Student: The target is interleukin-1 from Heteromyidae.

Target sequence: MCSLPMARYCIIKDVDQKALYIRDGQLLVGDPDTDNCTAEKICILPNRGLDRTKVPIFLGVHGGSCCLACVETREGPSLQLEDVNIEDLYKGGERATRFTFFQSSLGSAFRLEAAAYPGWFLCGPAEPHQPIQLTKDSESLARTEFYFEQSR

Starting binder: PSEPERLTARLSTSLYMQFMTPLSVLYAGDDSDKERFEMMSKYIKKIMKDLSEEQARLLARELIRRFENQ

A model of the two together, with the target as the first chain:
Amino acid sequence: MCSLPMARYCIIKDVDQKALYIRDGQLLVGDPDTDNCTAEKICILPNRGLDRTKVPIFLGVHGGSCCLACVETREGPSLQLEDVNIEDLYKGGERATRFTFFQSSLGSAFRLEAAAYPGWFLCGPAEPHQPIQLTKDSESLARTEFYFEQSR
Amino acid sequence: PSEPERLTARLSTSLYMQFMTPLSVLYAGDDSDKERFEMMSKYIKKIMKDLSEEQARLLARELIRRFENQ
């Protein structure tokens, strides 16, 4: 299998310094200091099949062996982790739209828009210890803002 | 370092890493050097529209710091 040296690894935190982390197969938001959780090193690779000016990326966990995906539910668009290798998505291109997010800057923060659901953004939960979500609610703007930190 | 200095460093790092993502997307393709420079120009223009003068200063300072450590 081809190893992709272009992959970037980083920690993602919200405005309250809570980090994205993994527990029980879910991507959650929590405080590493008080929630006894370890910030996940998020693996990032570009989607080479989409408009590059929109900064299309895949988001992997567990070193890229699982990726964040958009799925349709009865309650609307939602997120889940799927056992898909990020390198395979990178090689597959545009057929991986439901694994794709557009990174856009917002001052020193950034937002991640689901490519499969235009207008829907990654959003931290209002209540602690819930999974990362998607929202189109403009009044949740602060919860759609994230920051990169260096993983090492 | 004081609390404001720690906040500034954190925000500068986030801005730097945000900038590196579009660069990695740009260089992942099989484009010619000319096409890459043209796309870089579009990225820079888009980013500058979203940054305040102070944020642009923070990004520039972080870029300088990172190159000085080479």

Tutor: The structures and binding effects here are model predictions, so experiments might show something different.

Student: What does S14E do to the binder?

Tutor: It ranks worse. Ser14, in helix 2, hydrogen-bonds to the target backbone at Ser108 and Phe148, and rests against target Tyr147. With glutamate, the binder cannot be placed reliably, which suggests that a long, charged side chain fits poorly so close to the backbone.

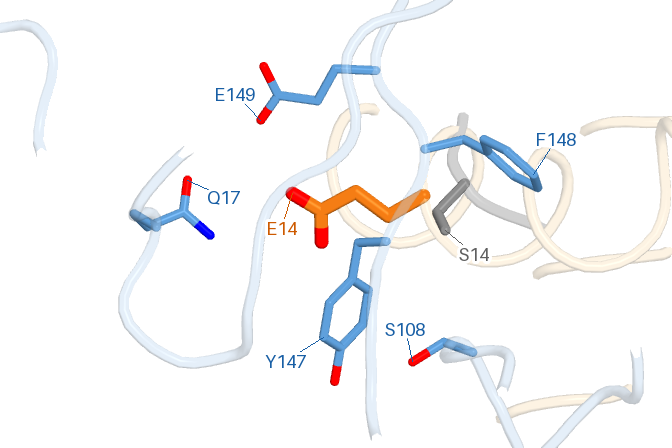
S14E laid onto the earlier pose near target Ser108, Tyr147 and Phe148, with the old side chain gray, the new one orange and target residues blue. Throughout, dashed lines are the polar contacts of just the one model drawn; the text counts only contacts that most of the models share.

Student: And T21I, further along that helix?

Tutor: Predicted affinity rises, making this the baseline. Threonine hydrogen-bonds to target Arg8 and Gln103, whereas isoleucine settles against target Ile44 and Phe148. Covering those hydrophobic side chains is probably worth more than the lost polar bonds.

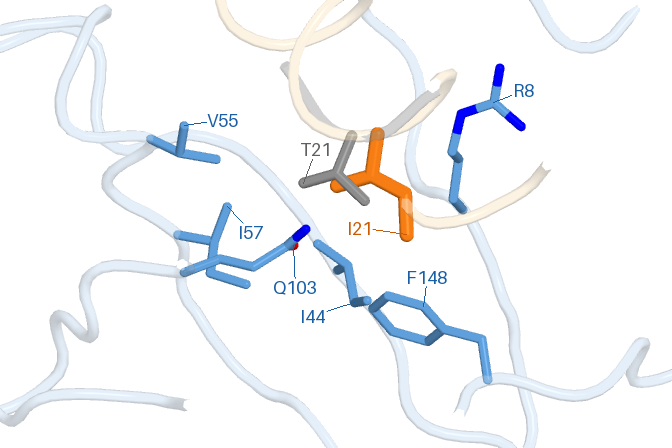
T21I with target Arg8, Ile44, Gln103 and Phe148.

Student: How does D31S fare?

Tutor: It is predicted to bind more tightly, and it joins T21I in the baseline. This loop position trades a salt bridge with target Arg52 for a hydrogen bond to the same residue. The contacts don't show why that helps.

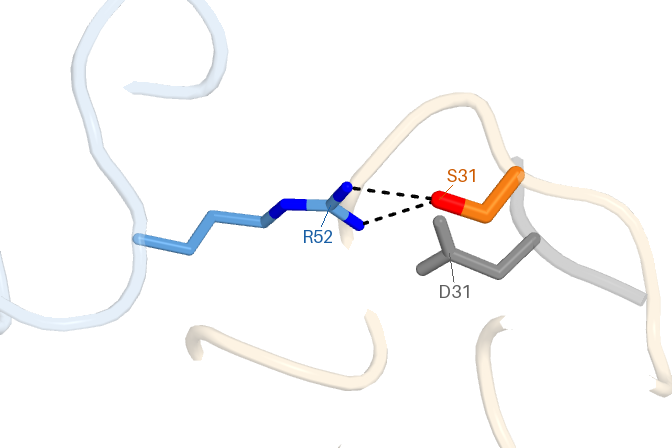
D31S beside target Arg52.

Student: What about V25L in helix 2?

Tutor: That mutant ranks worse. Valine nestles among target Pro46, Arg52 and Val55, but leucine keeps only Pro46. Both are hydrophobic, so shape is the likely difference.

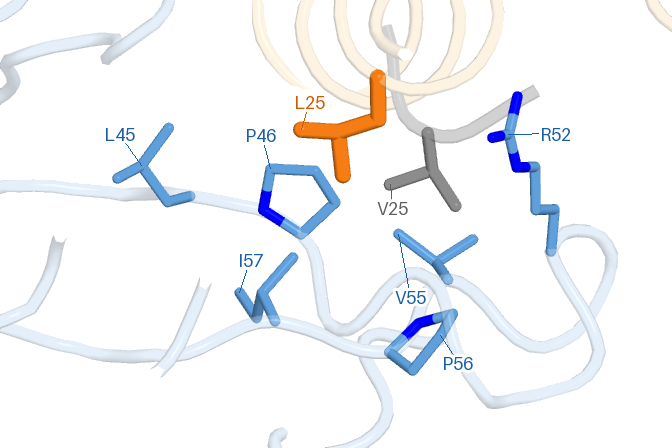
V25L among target Pro46, Arg52 and Val55.

Student: What happens with I21E?

Tutor: It is predicted to be very damaging. In the baseline, Ile21 lies against target Gln103 and Phe148, while the mutant has no dependable docking arrangement. Burying a carboxylate there is presumably costly, even with target Arg8 nearby.

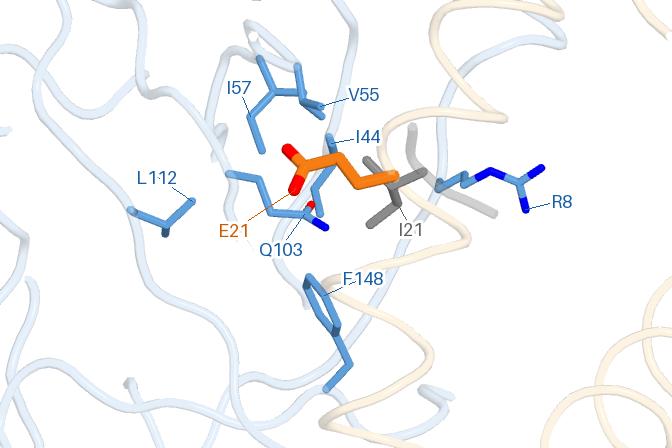
I21E laid onto the earlier pose near target Arg8, Ile44, Gln103 and Phe148.

Student: Suppose L11F, M20L, A28R and G29I come together?

Tutor: Predicted affinity falls sharply. Phe11 loses leucine's contact with target Tyr147, while Leu20 moves closer to target Arg8. In the loop after helix 2, Arg28 adds target Leu4, Met6 and Tyr90 to alanine's partners, and Ile29 meets target Arg48 and Arg52. The wider contact evidently doesn't pay, but no single substitution can be blamed.

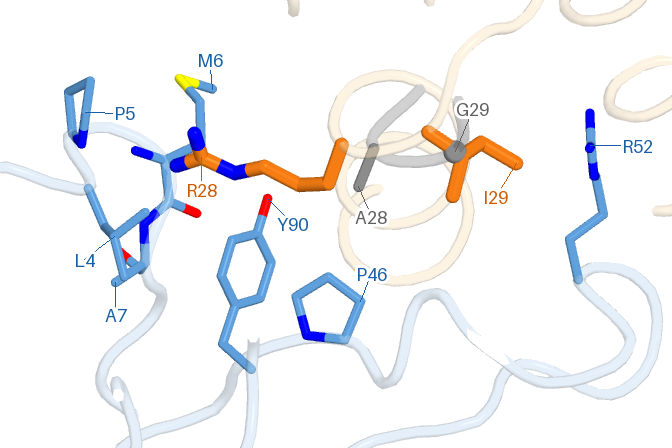
A28R and G29I with target Leu4, Met6, Pro46, Arg52 and Tyr90.

Student: And R10A, in helix 1?

Tutor: This is predicted to bind more weakly. Arg10 makes a hydrogen bond with target Gln17 and a salt bridge with target Glu149. Alanine only grazes target Phe148, so losing reach and charge probably explains the drop.

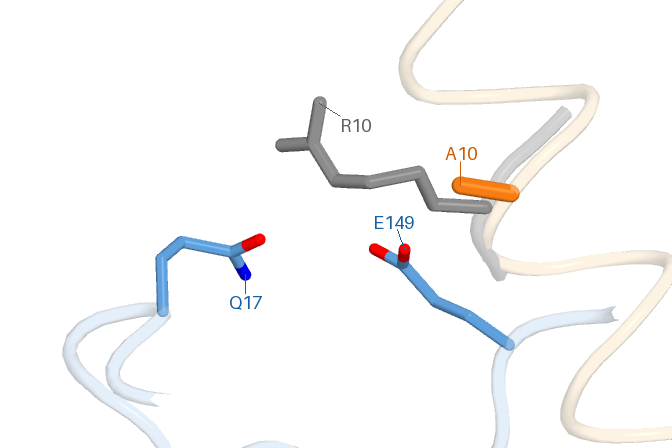
R10A near target Gln17 and Glu149.

Student: How does L26E compare with the baseline?

Tutor: It ranks far worse. Leu26, in helix 2, leans on target Arg52 and hydrogen-bonds to it through the backbone. Glutamate gains a salt bridge but loses that bond, and binder Val25 parts from target Val55. An ion pair seems a poor replacement for leucine's nonpolar fit.

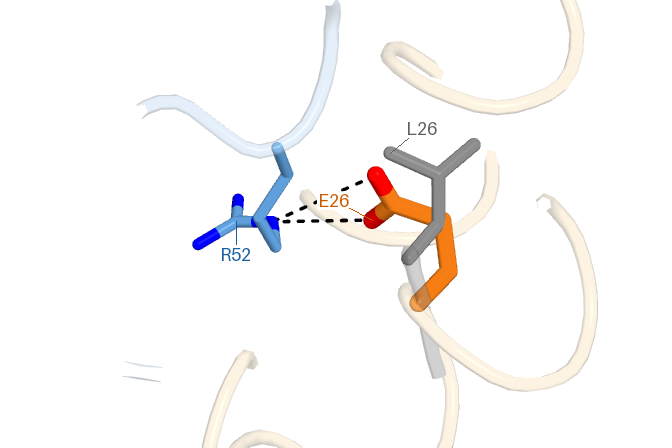
L26E beside target Arg52.

Student: What about G29E, in the loop?

Tutor: Predicted affinity falls. Glycine hardly reaches target Arg52, whereas glutamate forms a salt bridge with it. However, binder Ser24 loses its hydrogen bond to target Arg8, and binder Ile21 leaves target Gln103. The new pairing may unsettle helix 2.

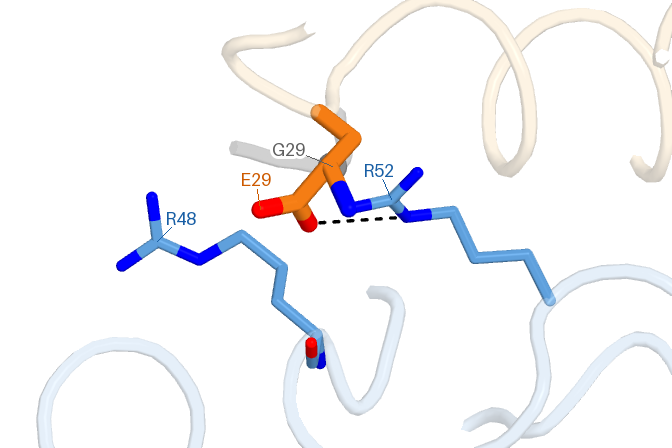
G29E near target Arg48 and Arg52.

Student: What comes of Y27D?

Tutor: It is predicted to be damaging. Tyr27, late in helix 2, lies against target Met6, while aspartate finds no lasting partner. A short, charged group is probably a poor match for methionine's nonpolar side chain.

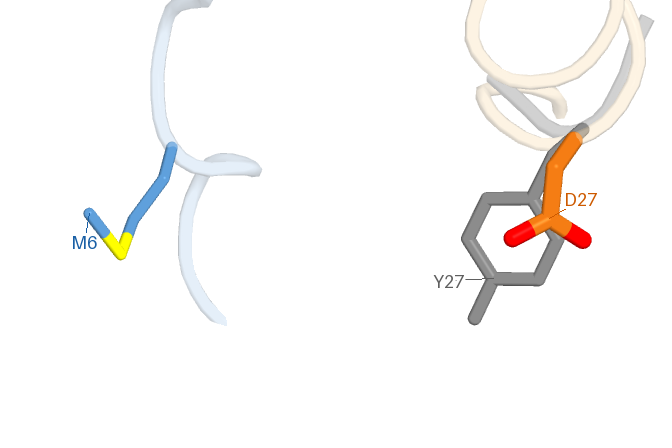
Y27D beside target Met6.

Student: And D30A?

Tutor: The mutant ranks worse. Both residues merely brush target Arg52 from the loop, so the local contacts don't explain it. Farther away, binder Leu11 and Ser14 lose touch with target Tyr147.

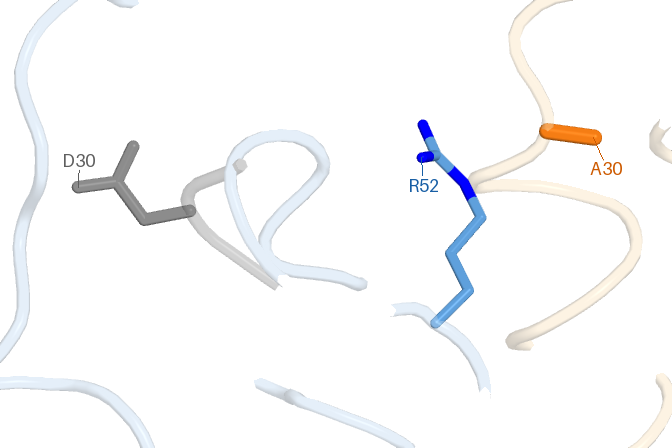
D30A near target Arg52, with the old binder laid onto the new pose.

Student: What does A28H do?

Tutor: It is predicted to bind much more weakly. Alanine tucks against target Pro46 and Arg48. Histidine keeps Pro46 and reaches target Met6, but loses Arg48, and hydrogen bonds from binder Ser24 and Leu26 disappear. The ring may be too bulky to let the loop sit close.

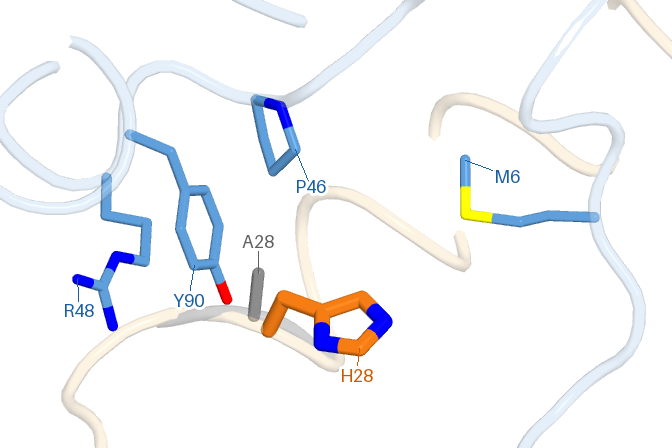
A28H among target Met6, Pro46, Arg48 and Tyr90.

Student: How about V25Y?

Tutor: Predicted affinity drops. Like leucine, tyrosine keeps target Pro46 but gives up valine's contacts with target Arg52 and Val55, and this time the binder shifts on the target. Both results point to a space suited to a compact side chain.

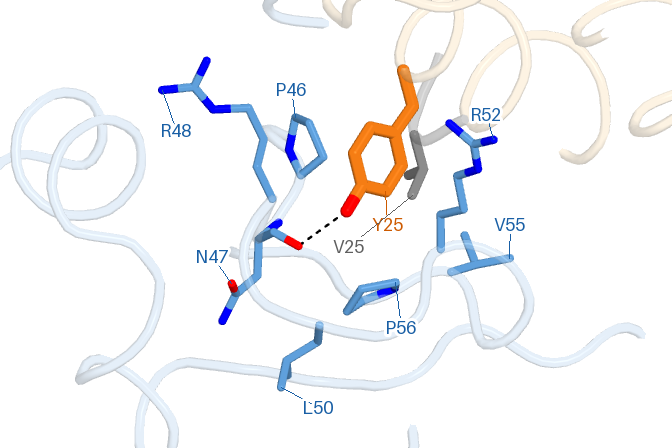
V25Y with target Pro46, Arg52, Val55 and Pro56.

Student: And S24D, next door?

Tutor: It is predicted to be strongly advantageous and becomes the baseline. Serine's hydrogen bond to target Arg8 gives way to a salt bridge. Aspartate probably adds charge attraction at a distance already right for a short side chain. Meanwhile, binder Glu35 pairs with target Arg52, and binder Ser31 releases it.

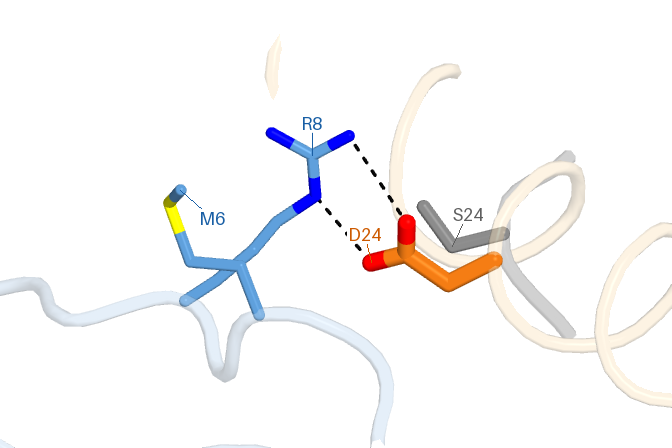
S24D near target Met6 and Arg8.

Student: What is the effect of T13E?

Tutor: It is predicted to be tolerated, ranking about level, so the baseline keeps threonine. Early in helix 2, Thr13 only skims target Phe148, Glu149 and Gln150. Glutamate touches Glu149 and hydrogen-bonds to the Gln150 backbone, a gain perhaps offset by bringing like charges together.

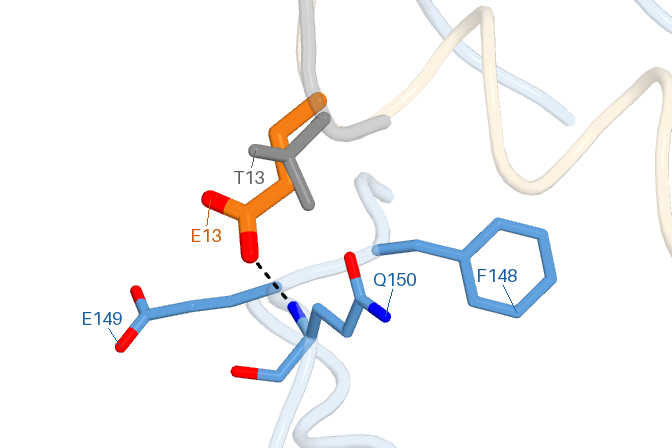
T13E alongside target Phe148, Glu149 and Gln150.

Student: What if M17L, M20L, P22A and Y43N are combined?

Tutor: That mutant ranks far worse. Leu17 gives up methionine's contact with target Arg8 and gains target Glu149 and Gln150, while Leu20 still touches Arg8. Ala22 retains little of proline's contact with target Val55, and Asn43, in helix 3, loses tyrosine's hydrogen bond to target Ser105. Shorter side chains may leave gaps, though their effects can't be separated.

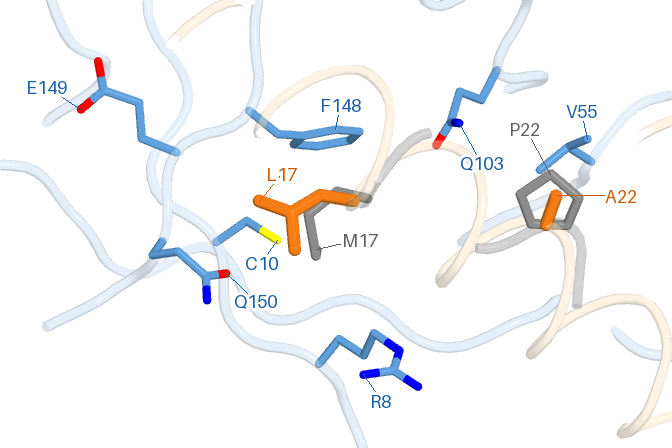
M17L and P22A with target Arg8, Cys10, Val55, Phe148, Glu149 and Gln150.

Student: And Q18N, M20F, D30Q and E35G together?

Tutor: Predicted affinity falls steeply. Asn18 still hydrogen-bonds around target Ser108 but lacks glutamine's contact with target Phe110 and Phe148. Phe20 draws away from target Arg8. Gln30 and Gly35 each give up a salt bridge that the current baseline makes with target Arg52. Any of these losses could contribute.

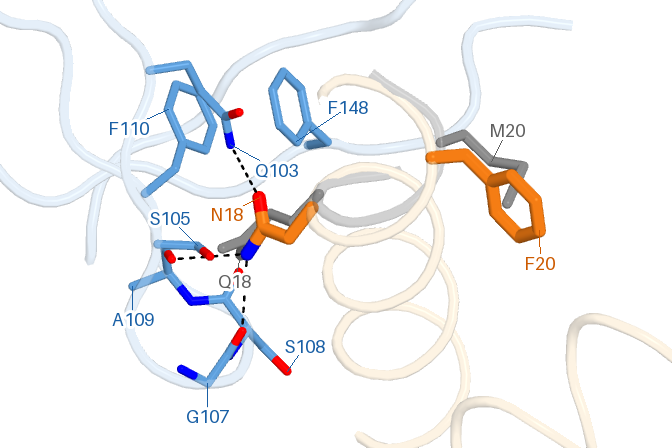
Q18N and M20F with target Gln103, Ser105, Ser108, Phe110 and Phe148.

Student: What about P22Y, G29H, Y43R and F67H?

Tutor: The combination is predicted to bind more tightly, and all of it is carried forward. Glycine has no stable partner in the baseline, but His29 lies against target Arg48 and Arg52 and hydrogen-bonds to the target backbone at Arg48 and Leu50. Arg43 exchanges tyrosine's bond to target Ser105 for one to the backbone of target Thr53. Tyr22 keeps proline's contact with target Val55, and His67, like phenylalanine, only grazes target Arg8. The backbone bonds plausibly help, but the credit belongs to the group.

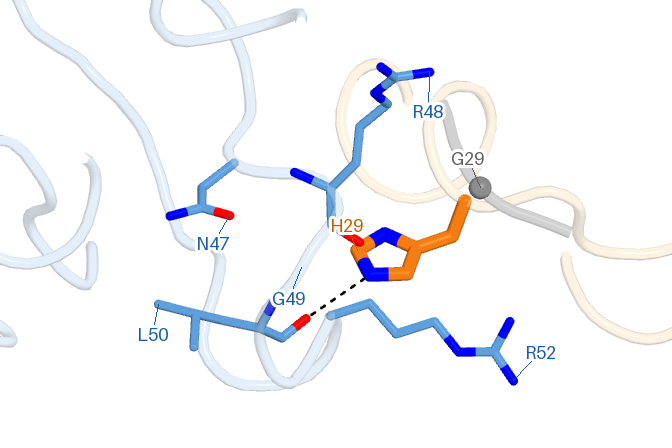
G29H beside target Arg48, Gly49, Leu50 and Arg52.

Student: Which design comes out best overall?

Tutor: That last mutant, which carries T21I, P22Y, S24D, G29H, D31S, Y43R and F67H. It ranks far better than the start, and its interface is predicted with confidence.

Final binder: PSEPERLTARLSTSLYMQFMIYLDVLYAHDSSDKERFEMMSKRIKKIMKDLSEEQARLLARELIRRHENQ

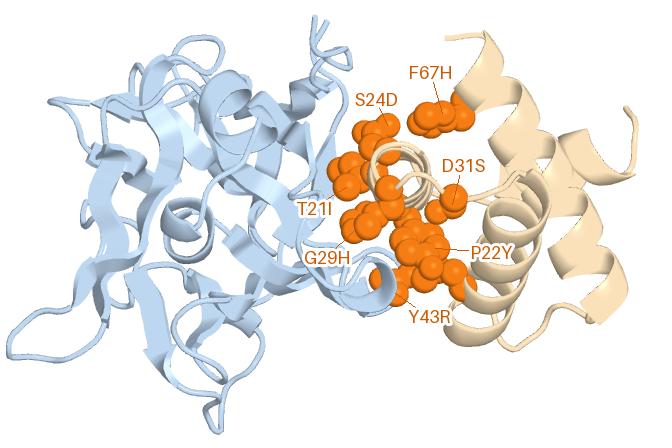
The final complex, with the target pale blue, the binder pale orange and side chains that differ from the start as orange spheres.

Student: So what does this target want from a binder?

Tutor: The predictions favor an interface carried by helix 2 and the following loop. They favor hydrophobic Ile21 against target Ile44 and Phe148, and acidic Asp24 facing target Arg8. Compact side chains suit the close positions: Ser14 by the target backbone, Val25 between target Pro46 and Val55, and Ala28 against target Pro46 and Arg48.

Binder Arg10, Leu26, Tyr27 and Asp30 look worth keeping, and serine is preferred to aspartate at 31. Binder Met17 and Gln18 touch target Phe148, and His29 and Arg43 bond to the target backbone, but these are only changed in groups, so their individual worth is uncertain.

The predictions disfavor bulk at binder positions 25 and 28, and acidic residues at 14, 21, 26, 27 and 29. Charge has to be placed with care: a new salt bridge to target Arg8 accompanies a large predicted gain, while those from positions 26 and 29 to target Arg52 accompany predicted losses.